Substitutions in an antibody Fv designed against a TonB C-terminal domain

The target is a TonB C-terminal domain-containing protein from Sphingobium phenoxybenzoativorans.

Target sequence: MRYQLALLATFAIPSFACAQTLPPMPTSLESTERLTLPKAARTTAMSSLKGFAAIERGKCKTPVSVQNKLSTVSVPMFVLVSGTGNVSKIVPLNTDCPGLDTVAATEQLRMMKGNTPVPADGQPHWYWTTLDFSVEFQG

Starting Fv, numbered sequentially along each chain: VH: EVQLQESGPGLVKPSQSLSLTCTVTGYSITSGQFWNWLRQLPGNKLEWMGYIDYRGNTYYNPSLKRRISITRDTSKNQFFLQLNSVTTEDTATYYCARLRWFGSSGPGYWGQGTSVTVSS VL: DIQMTQTTSSLSASLGDRVTISCRASQDIQSFLNWYQQKPDGTVKLLIYYSDELESGVPSRFSGSGSGTDYSLTISNLDQDDIATYFCQQLDEYPFTFGGGTKLEIK

A model of the two together, with the target as the first chain:
């Protein structure tokens, strides 16, 4: 390799130095834009089964809402989307159930495949969202 | 105790439809769970075919795409398999089953199986 | 589709032995794996769910282990009644695929 790096560094510095470092993760939902998917999507019945299986296995204390025999758990998360509309990070905000967080991140990525908004300014952008997982077991 | 029992013809001609019934006793198919069809092909090849859930929603193995239909009759506590345009490669033992995912979802059960031959 | 591989298709052992049957998934299946026993008459019984949880009514000499892509069924104190073919099934992703089975015989 030759050492034309000084010349390339001169022309490339604005491009590489202006290449965005990732924005810092948000500190609150209130300061973060809500994610809106181009096509509406929902968690699948199987992802809900897996979520509740993970809660039981991990003996998690995640709050479960029960209404009309339907058990529901919600997983809020931050999602980083690249300037070109690709998912860069998914950060579930459940502090006590790693198995459920894994299910939630996997399901969110599935829902966003071919279905990710492109930030209007072409820069990486953090969003927030919540996934709901629901089961109805008679018992 | 929950029991599942398959029934239907043991012989089907090629190009016709295979139709099987699973009769469930001891648990209402509308009360919960996922109600599956499976088959065992020659050579110990077990294949999950699809399910109908307690709400009536279905999901099918893509390998059987557009040939399979799973329906139910909630008044008889039965669910049904229809497999269209069969060939000799559909010769198998067919099972209905309730699968188990975790402790609180309750026990898994299989029917005894029914042999189906596709032949002229 | 997730491929499930049981590399041992047939296994021969003596009464009282301890045997281990292996199952490998083509990707991480997050412990969503069941083990089944199929008797020679074709009847199928769930032994283990969620990789290592014992089904109701199954003797404790059956146990499951593993994580990620690699899973095992262990049968301790082998009994005549254990003559069967053993299958793994992943329940992580549609379609819920099975391993090819391991036939256990008693010498």
């Amino acid at each position: 390799m030759r050492y034309q790096l000084a010349l390339l560094a001169t022309f490339a510095i604005p491009s590489f130095a202006c290449a965005q470092t990732l924005p810092p993760m948000p500190t609150s939902l209130e300061s973060t834009e809500r994610l809106t998917l181009p096509k509406a999507a929902r968690t699948t019945a199987m992802s809900s089964l897996k979520g509740f299986a993970a809660i039981e296995r991990g003996k998690c204390k995640t709050p479960v809402s029960v209404q009309n025999k339907l058990s529901t758990v919600s997983v809020p998360m931050f999602v980083l989307v690249s300037g070109t509309g690709n998912v860069s990070k998914i950060v579930p905000l459940n502090t006590d159930c790693p198995g459920l967080d894994t299910v939630a991140a996997t399901e969110q990525l599935r829902m966003m495949k071919g279905n990710t908004p492109v930030p209007a300014d072409g820069q990486p952008h953090w969003y927030w969202t919540t996934l709901d997982f629901s089961v109805e077991f008679q018992g | 105790e929950v029991q599942l029992q398959e029934s239907g013809p043991g012989l089907v001609k090629p190009s016709q439809s295979l139709s099987l019934t699973c009769t469930v006793t001891g648990y209402s198919i509308t009360s919960g769970q996922f109600w599956n069809w499976l088959r065992q092909l020659p050579g110990n090849k077990l294949e999950w075919m699809g399910y109908i859930d307690y709400r009536g929603n279905t999901y099918y193995n893509p390998s059987l795409k557009r040939r399979i239909s799973i329906t139910r009759d909630t008044s008889k506590n039965q669910f049904f398999l229809q497999l269209n345009s069969v060939t000799t490669e559909d010769t198998a033992t067919y099972y209905c089953a309730r699968l188990r995912w975790f402790g609180s979802s309750g026990p898994g059960y299989w029917g005894q199986g029914t042999s189906v031959t596709v032949s002229s | 589709d997730i491929q499930m591989t049981q590399t041992t298709s047939s296994l021969s052992a003596s009464l009282g032995d301890r045997v281990t049957i292996s199952c490998r998934a083509s990707q991480d299946i997050q412990s969503f794996l069941n083990w089944y026993q199929q008797k020679p008459d074709g009847t199928v019984k769930l032994l283990i769910y969620y990789s290592d949880e014992l089904e109701s009514g199954v003797p404790s000499r059956f146990s499951g282990s593993g994580s990620g892509t690699d899973y095992s069924l262990t049968i301790s104190n082998l009994d005549q009644d254990d003559i069967a073919t053993y299958f793994c099934q992943q329940l992580d992703e549609y379609p819920f695929t099975f391993g090819g089975g391991t036939k256990l015989e008693i010498k």

All structures here are modeled, and every effect on binding is a prediction rather than a measurement.

1. Q: Heavy-chain Phe102 rests against target Leu49, Phe52, Ala53, Glu56 and Phe137, while light-chain Asp92 forms a salt bridge and a backbone hydrogen bond with target Lys50. What does heavy-chain F102R/light-chain D92P do? A: Predicted affinity decreases sharply, and no reliable pose emerges. Putting a charge in a largely nonpolar site and removing the salt bridge could each be responsible.

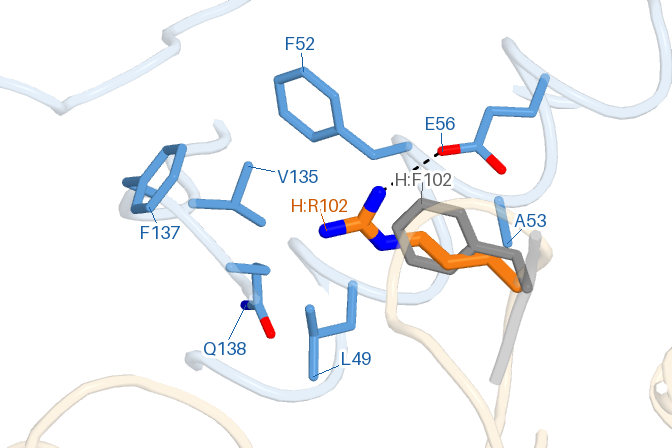
Heavy-chain F102R near target Leu49, Phe52 and Phe137, with the old side chain gray, the new one orange and target residues blue. Throughout, dashed lines are the polar contacts of just the one model drawn; the discussion ignores those that don't recur across predictions.

2. Q: In the next trial, light-chain L91F replaces a leucine that only grazes target Met46. How does it fare? A: It ranks far worse, and the model cannot place it with confidence. So faint a contact does not explain the drop, though the ring may crowd neighboring binder loops.

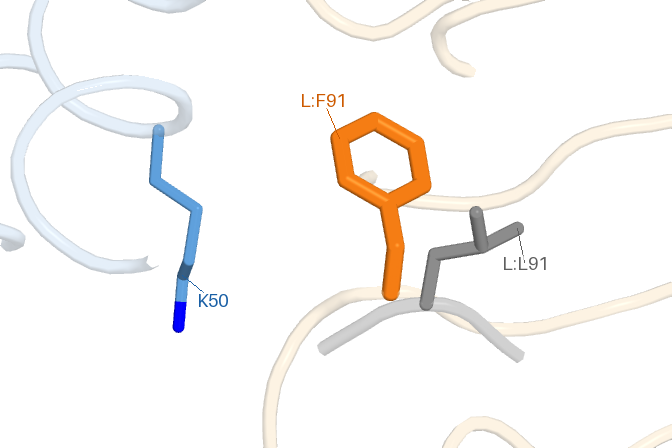
Light-chain L91F with target Lys50.

3. Q: Heavy-chain Ser105 lies against target Phe137, and light-chain Ser51 hydrogen-bonds to target Arg57. What follows from heavy-chain S105R/light-chain S51K? A: Predicted binding is much weaker, with no dependable pose. Arginine may be too large for its site, and lysine may repel Arg57.

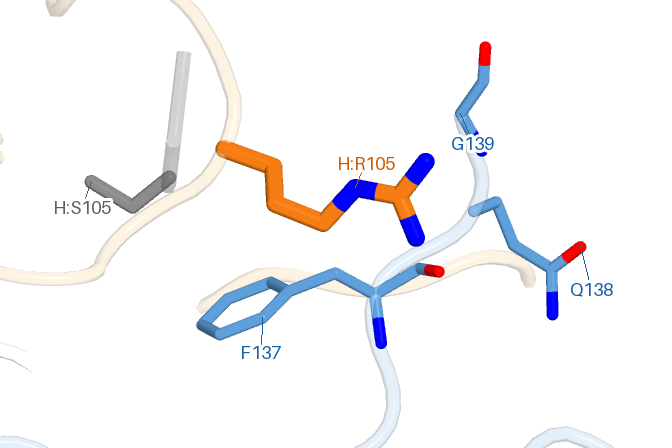
Heavy-chain S105R, overlaid on the earlier design's pose, near target Phe137, Gln138 and Gly139.

4. Q: Heavy-chain Phe34 contacts target Ala45 and Leu49, and heavy-chain Phe102 covers the patch around target Phe52. What about heavy-chain F34V/F102K? A: The pair is predicted to be very damaging, and its placement is uncertain. A charge at 102 is again a suspect, but the smaller side chain at 34 may also lose nonpolar contact.

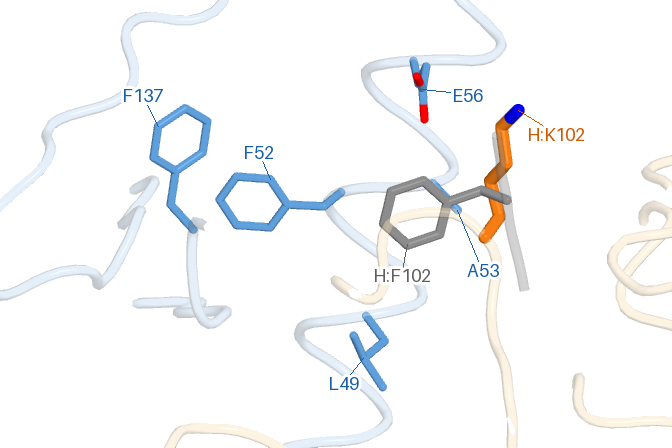
Heavy-chain F102K among target Leu49, Phe52, Ala53, Glu56 and Phe137.

5. Q: Light-chain Phe32 touches target Lys50 and Ala53. Light-chain Tyr50 touches target Ala53 and Arg57, with a backbone hydrogen bond to the latter. What does light-chain F32W/Y50F change? A: The ranking is about the same, so the starting design remains the current lead. Trp32 keeps both contacts, Phe50 holds Arg57 but loses Ala53, and heavy-chain Tyr27 picks up target Gln138. These sites seem to accept other aromatic rings.

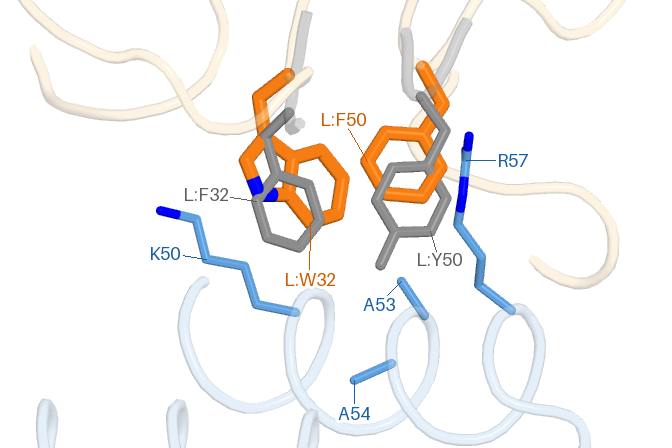
Light-chain F32W/Y50F beside target Lys50, Ala53, Ala54 and Arg57.

6. Q: Light-chain Ser31 brushes target Arg57. What is the effect of light-chain S31R? A: It is predicted to be tolerated, without improving on the current lead. The two arginines sit close together, but water may soften their repulsion at the interface's edge.

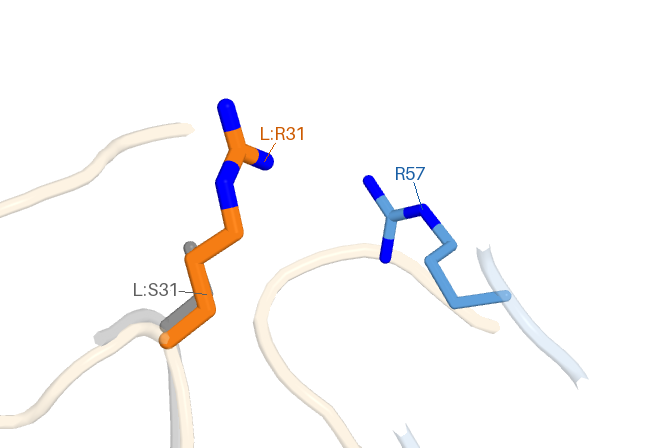
Light-chain S31R with target Arg57.

7. Q: Heavy-chain Gln33 has a faint contact with target Phe137, and light-chain Asp92 pairs with target Lys50. How does heavy-chain Q33E/light-chain D92F rank? A: It ranks far worse and finds no convincing pose. As in trial 1, losing the salt bridge is a plausible cause, though the added charge at 33 could contribute.

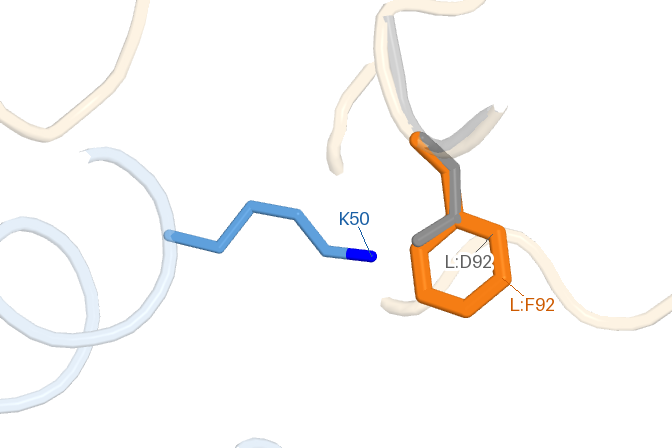
Light-chain D92F, overlaid on the earlier design's pose, with target Lys50.

8. Q: Heavy-chain S105V alters the serine lying against target Phe137. What happens? A: The predicted effect is strongly negative, leaving no trustworthy pose. Valine might seem to suit an aromatic neighbor, but this result and trial 3 suggest that the loop needs a small residue here.

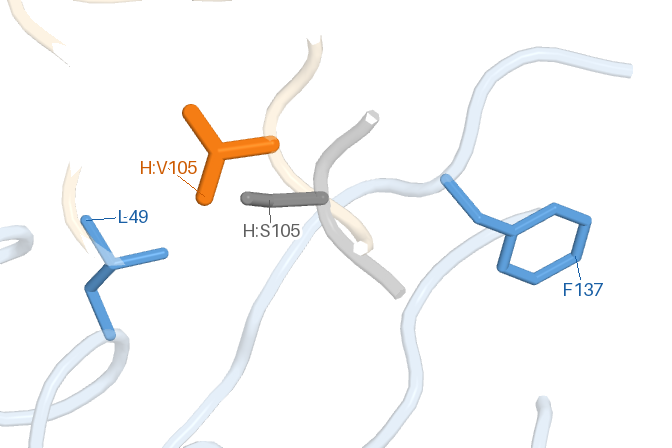
Heavy-chain S105V near target Leu49 and Phe137.

9. Q: Heavy-chain Ser104 hydrogen-bonds to target Glu56 through both backbone and side chain. What does heavy-chain S104G do? A: Predicted affinity increases, and this variant becomes the current lead. Only the backbone bond remains, so the contacts alone do not explain the gain. Glycine may let the loop turn more comfortably.

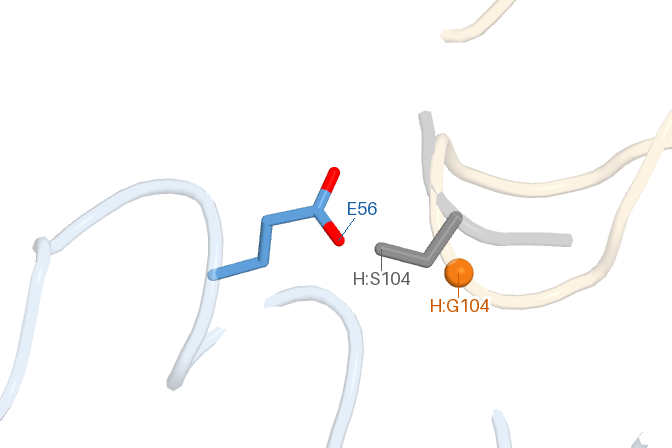
Heavy-chain S104G with target Glu56.

10. Q: Heavy-chain Trp101 presses on target Met46 and Leu49, and the backbone of heavy-chain Gly103 hydrogen-bonds to target Glu56. What comes of heavy-chain W101I/G103K? A: The pair is predicted to be advantageous, and both substitutions join the current lead. Ile101 keeps both contacts, while Lys103 only skims Glu56. Heavy-chain Gln33 and Ser105 leave target Phe137, with Ser105 now meeting Leu49. Light-chain Asp92 gains a backbone hydrogen bond to target Arg110 but nears the like-charged target Glu107. The Fv may seat better overall, though neither substitution can take sole credit.

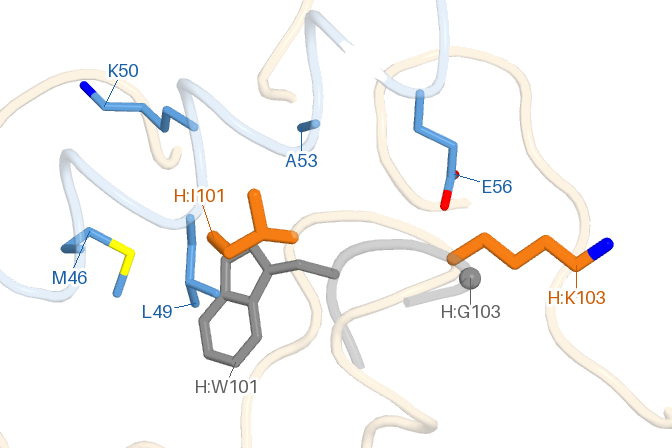
Heavy-chain W101I/G103K near target Met46, Leu49, Lys50, Ala53 and Glu56.

11. Q: Heavy-chain Phe34 now touches target Ala45, Met46 and Leu49, while heavy-chain Arg55 has no lasting target contact. How does heavy-chain F34Y/R55S compare? A: Predicted binding is essentially unchanged, and neither substitution is kept. Tyr34 loses Met46, and Ser55 stays clear of the target. Heavy-chain Lys103 gains a backbone hydrogen bond to target Glu56, perhaps offsetting the loss of the Ser105 and Asp92 contacts gained in trial 10.

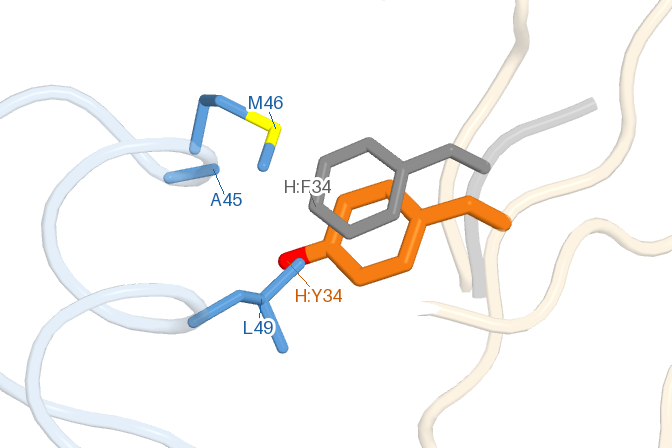
Heavy-chain F34Y beside target Ala45, Met46 and Leu49.

12. Q: Light-chain Gln30 rests on target Thr106, and heavy-chain Arg55 has no steady partner. What about heavy-chain R55S/light-chain Q30L? A: The variant ranks better and becomes the current lead. Leu30 spans target Thr102, Val103 and Thr106. Heavy-chain Tyr54 gains target Ala45 and Val135, while light-chain Tyr94 loses target Met46. Since Ser55 makes no steady contact, leucine's fit to this helix face is the likelier cause, although it is not tested alone.

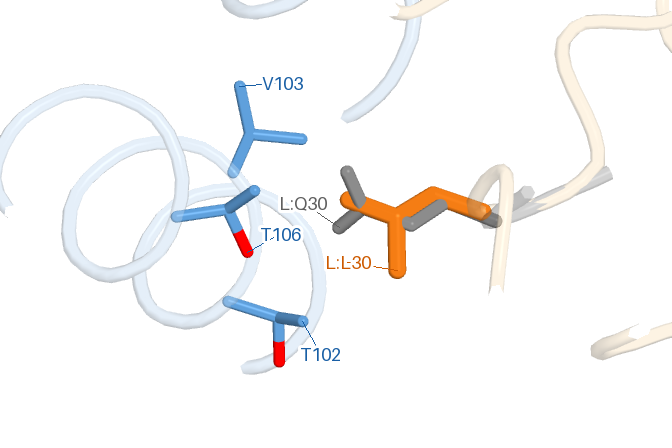
Light-chain Q30L with target Thr102, Val103 and Thr106.

13. Q: Heavy-chain Tyr54 contacts target Ala45, Val135 and Glu136, hydrogen-bonding to the backbone of Glu136. Light-chain Asp92 forms salt bridges with target Lys50 and Arg110. What does heavy-chain Y54N/light-chain D92W do? A: Predicted affinity decreases. Asn54 has no steady contact, and Trp92 trades both salt bridges for packing against target Lys50, Thr102, Val103 and Thr106. Light-chain Leu30 loses the last two, and heavy-chain Gly104 loses its bond to target Glu56. New contacts from heavy-chain Ser31 and Gln33 apparently cannot compensate.

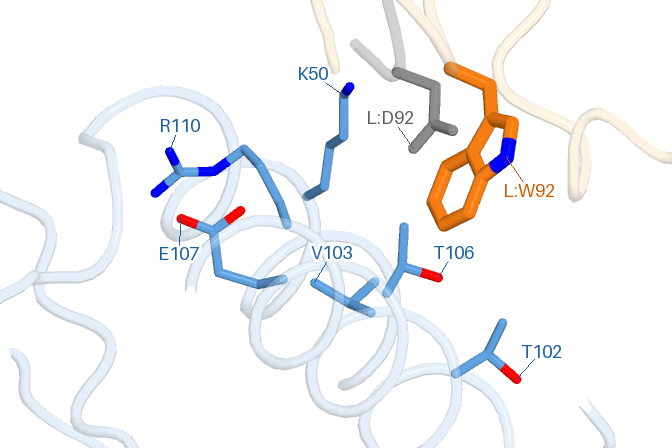
Light-chain D92W near target Lys50, Thr102, Val103, Thr106, Glu107 and Arg110.

14. Q: Heavy-chain Phe102 still covers the patch around target Phe52, and light-chain Ser31 grazes target Arg57. What is the effect of heavy-chain F102M/light-chain S31D? A: The predicted effect is about neutral, so the current lead stands. Met102 keeps the phenylalanine's contacts, suggesting that nonpolar bulk matters more than a ring. Asp31 forms a salt bridge with Arg57, and heavy-chain Ile101 reaches target Lys50 and Ala53. Together with trial 6, this suggests that charge at 31 matters little.

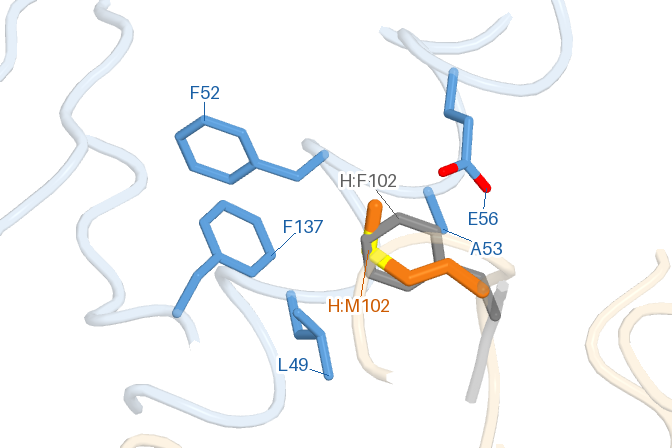
Heavy-chain F102M among target Leu49, Phe52, Ala53, Glu56 and Phe137.

15. Q: Heavy-chain Tyr27 lightly touches target Phe137 and Gln138, and heavy-chain Asp53 just reaches target Ala45. How does heavy-chain Y27H/D53E fare? A: It ranks about level and is not carried forward. His27 settles against Gln138, Glu53 stays marginal, and heavy-chain Gly32 gains a backbone hydrogen bond to target Glu136. These peripheral contacts probably add little.

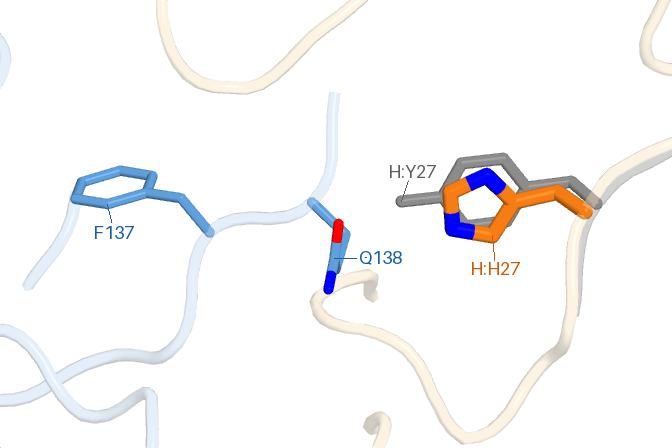
Heavy-chain Y27H with target Phe137 and Gln138.

16. Q: Light-chain Leu30 lies across target Thr102, Val103 and Thr106. What does light-chain L30F do? A: Predicted binding is weaker, and the leucine stays. Phe30 reaches only Thr102, and heavy-chain Tyr54 loses target Ala45 and Val135. The rigid ring probably fits this surface less well and may shift the whole Fv.

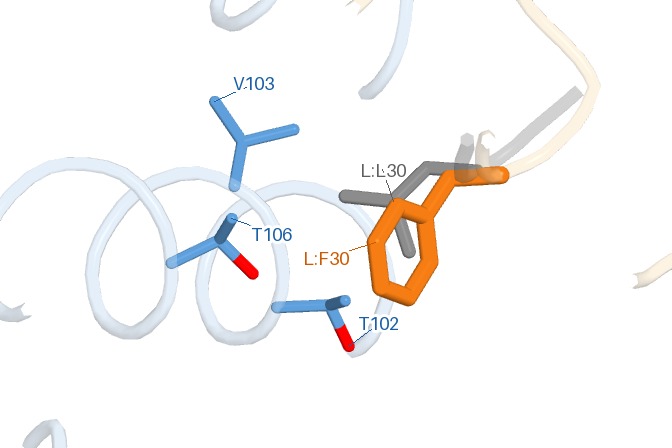
Light-chain L30F with target Thr102, Val103 and Thr106.

The best design comes from trial 12 and carries heavy-chain R55S/W101I/G103K/S104G and light-chain Q30L. It ranks far better than the start, and its interface is predicted with confidence.

Final sequence: VH: EVQLQESGPGLVKPSQSLSLTCTVTGYSITSGQFWNWLRQLPGNKLEWMGYIDYSGNTYYNPSLKRRISITRDTSKNQFFLQLNSVTTEDTATYYCARLRIFKGSGPGYWGQGTSVTVSS VL: DIQMTQTTSSLSASLGDRVTISCRASQDILSFLNWYQQKPDGTVKLLIYYSDELESGVPSRFSGSGSGTDYSLTISNLDQDDIATYFCQQLDEYPFTFGGGTKLEIK

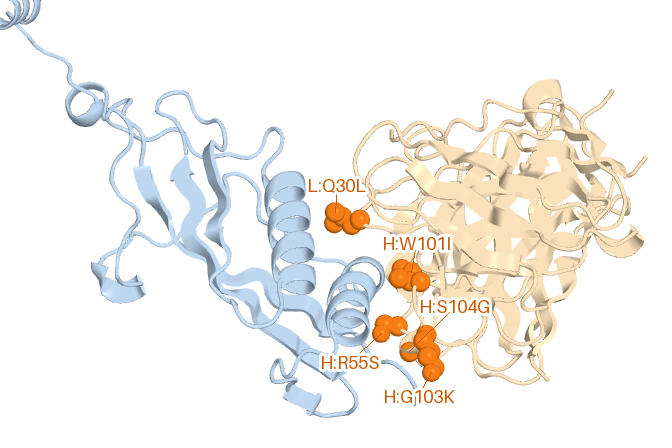
The final complex, with the target pale blue, the binder pale orange and side chains that differ from the start as orange spheres.

The predictions favor nonpolar cover for the target helix bearing Met46, Leu49, Phe52 and Ala53. Heavy-chain Phe34, Ile101 and Phe102 supply much of it, helped by light-chain Phe32, Tyr50 and Phe96, and methionine appears acceptable at heavy-chain 102. Heavy-chain Tyr54 extends the contact to target Val135 and Glu136, while light-chain Leu30 suits target Thr102, Val103 and Thr106.

Around this core, the models favor acidic light-chain residues facing the target's positive charges: Asp92 for Lys50 and Arg110, Glu93 for Arg110, and Asp52 and Glu53 for Arg57. They also prefer small residues at the heavy-chain loop tip, with Gly104 bonding to target Glu56 through its backbone and serine kept at 105.

The clearest things to avoid, judging by single substitutions, are phenylalanine at light-chain 30 or 91 and valine at heavy-chain 105. A positive charge at heavy-chain 102 and the loss of light-chain Asp92 also accompany weaker predicted binding each time, though always alongside another substitution.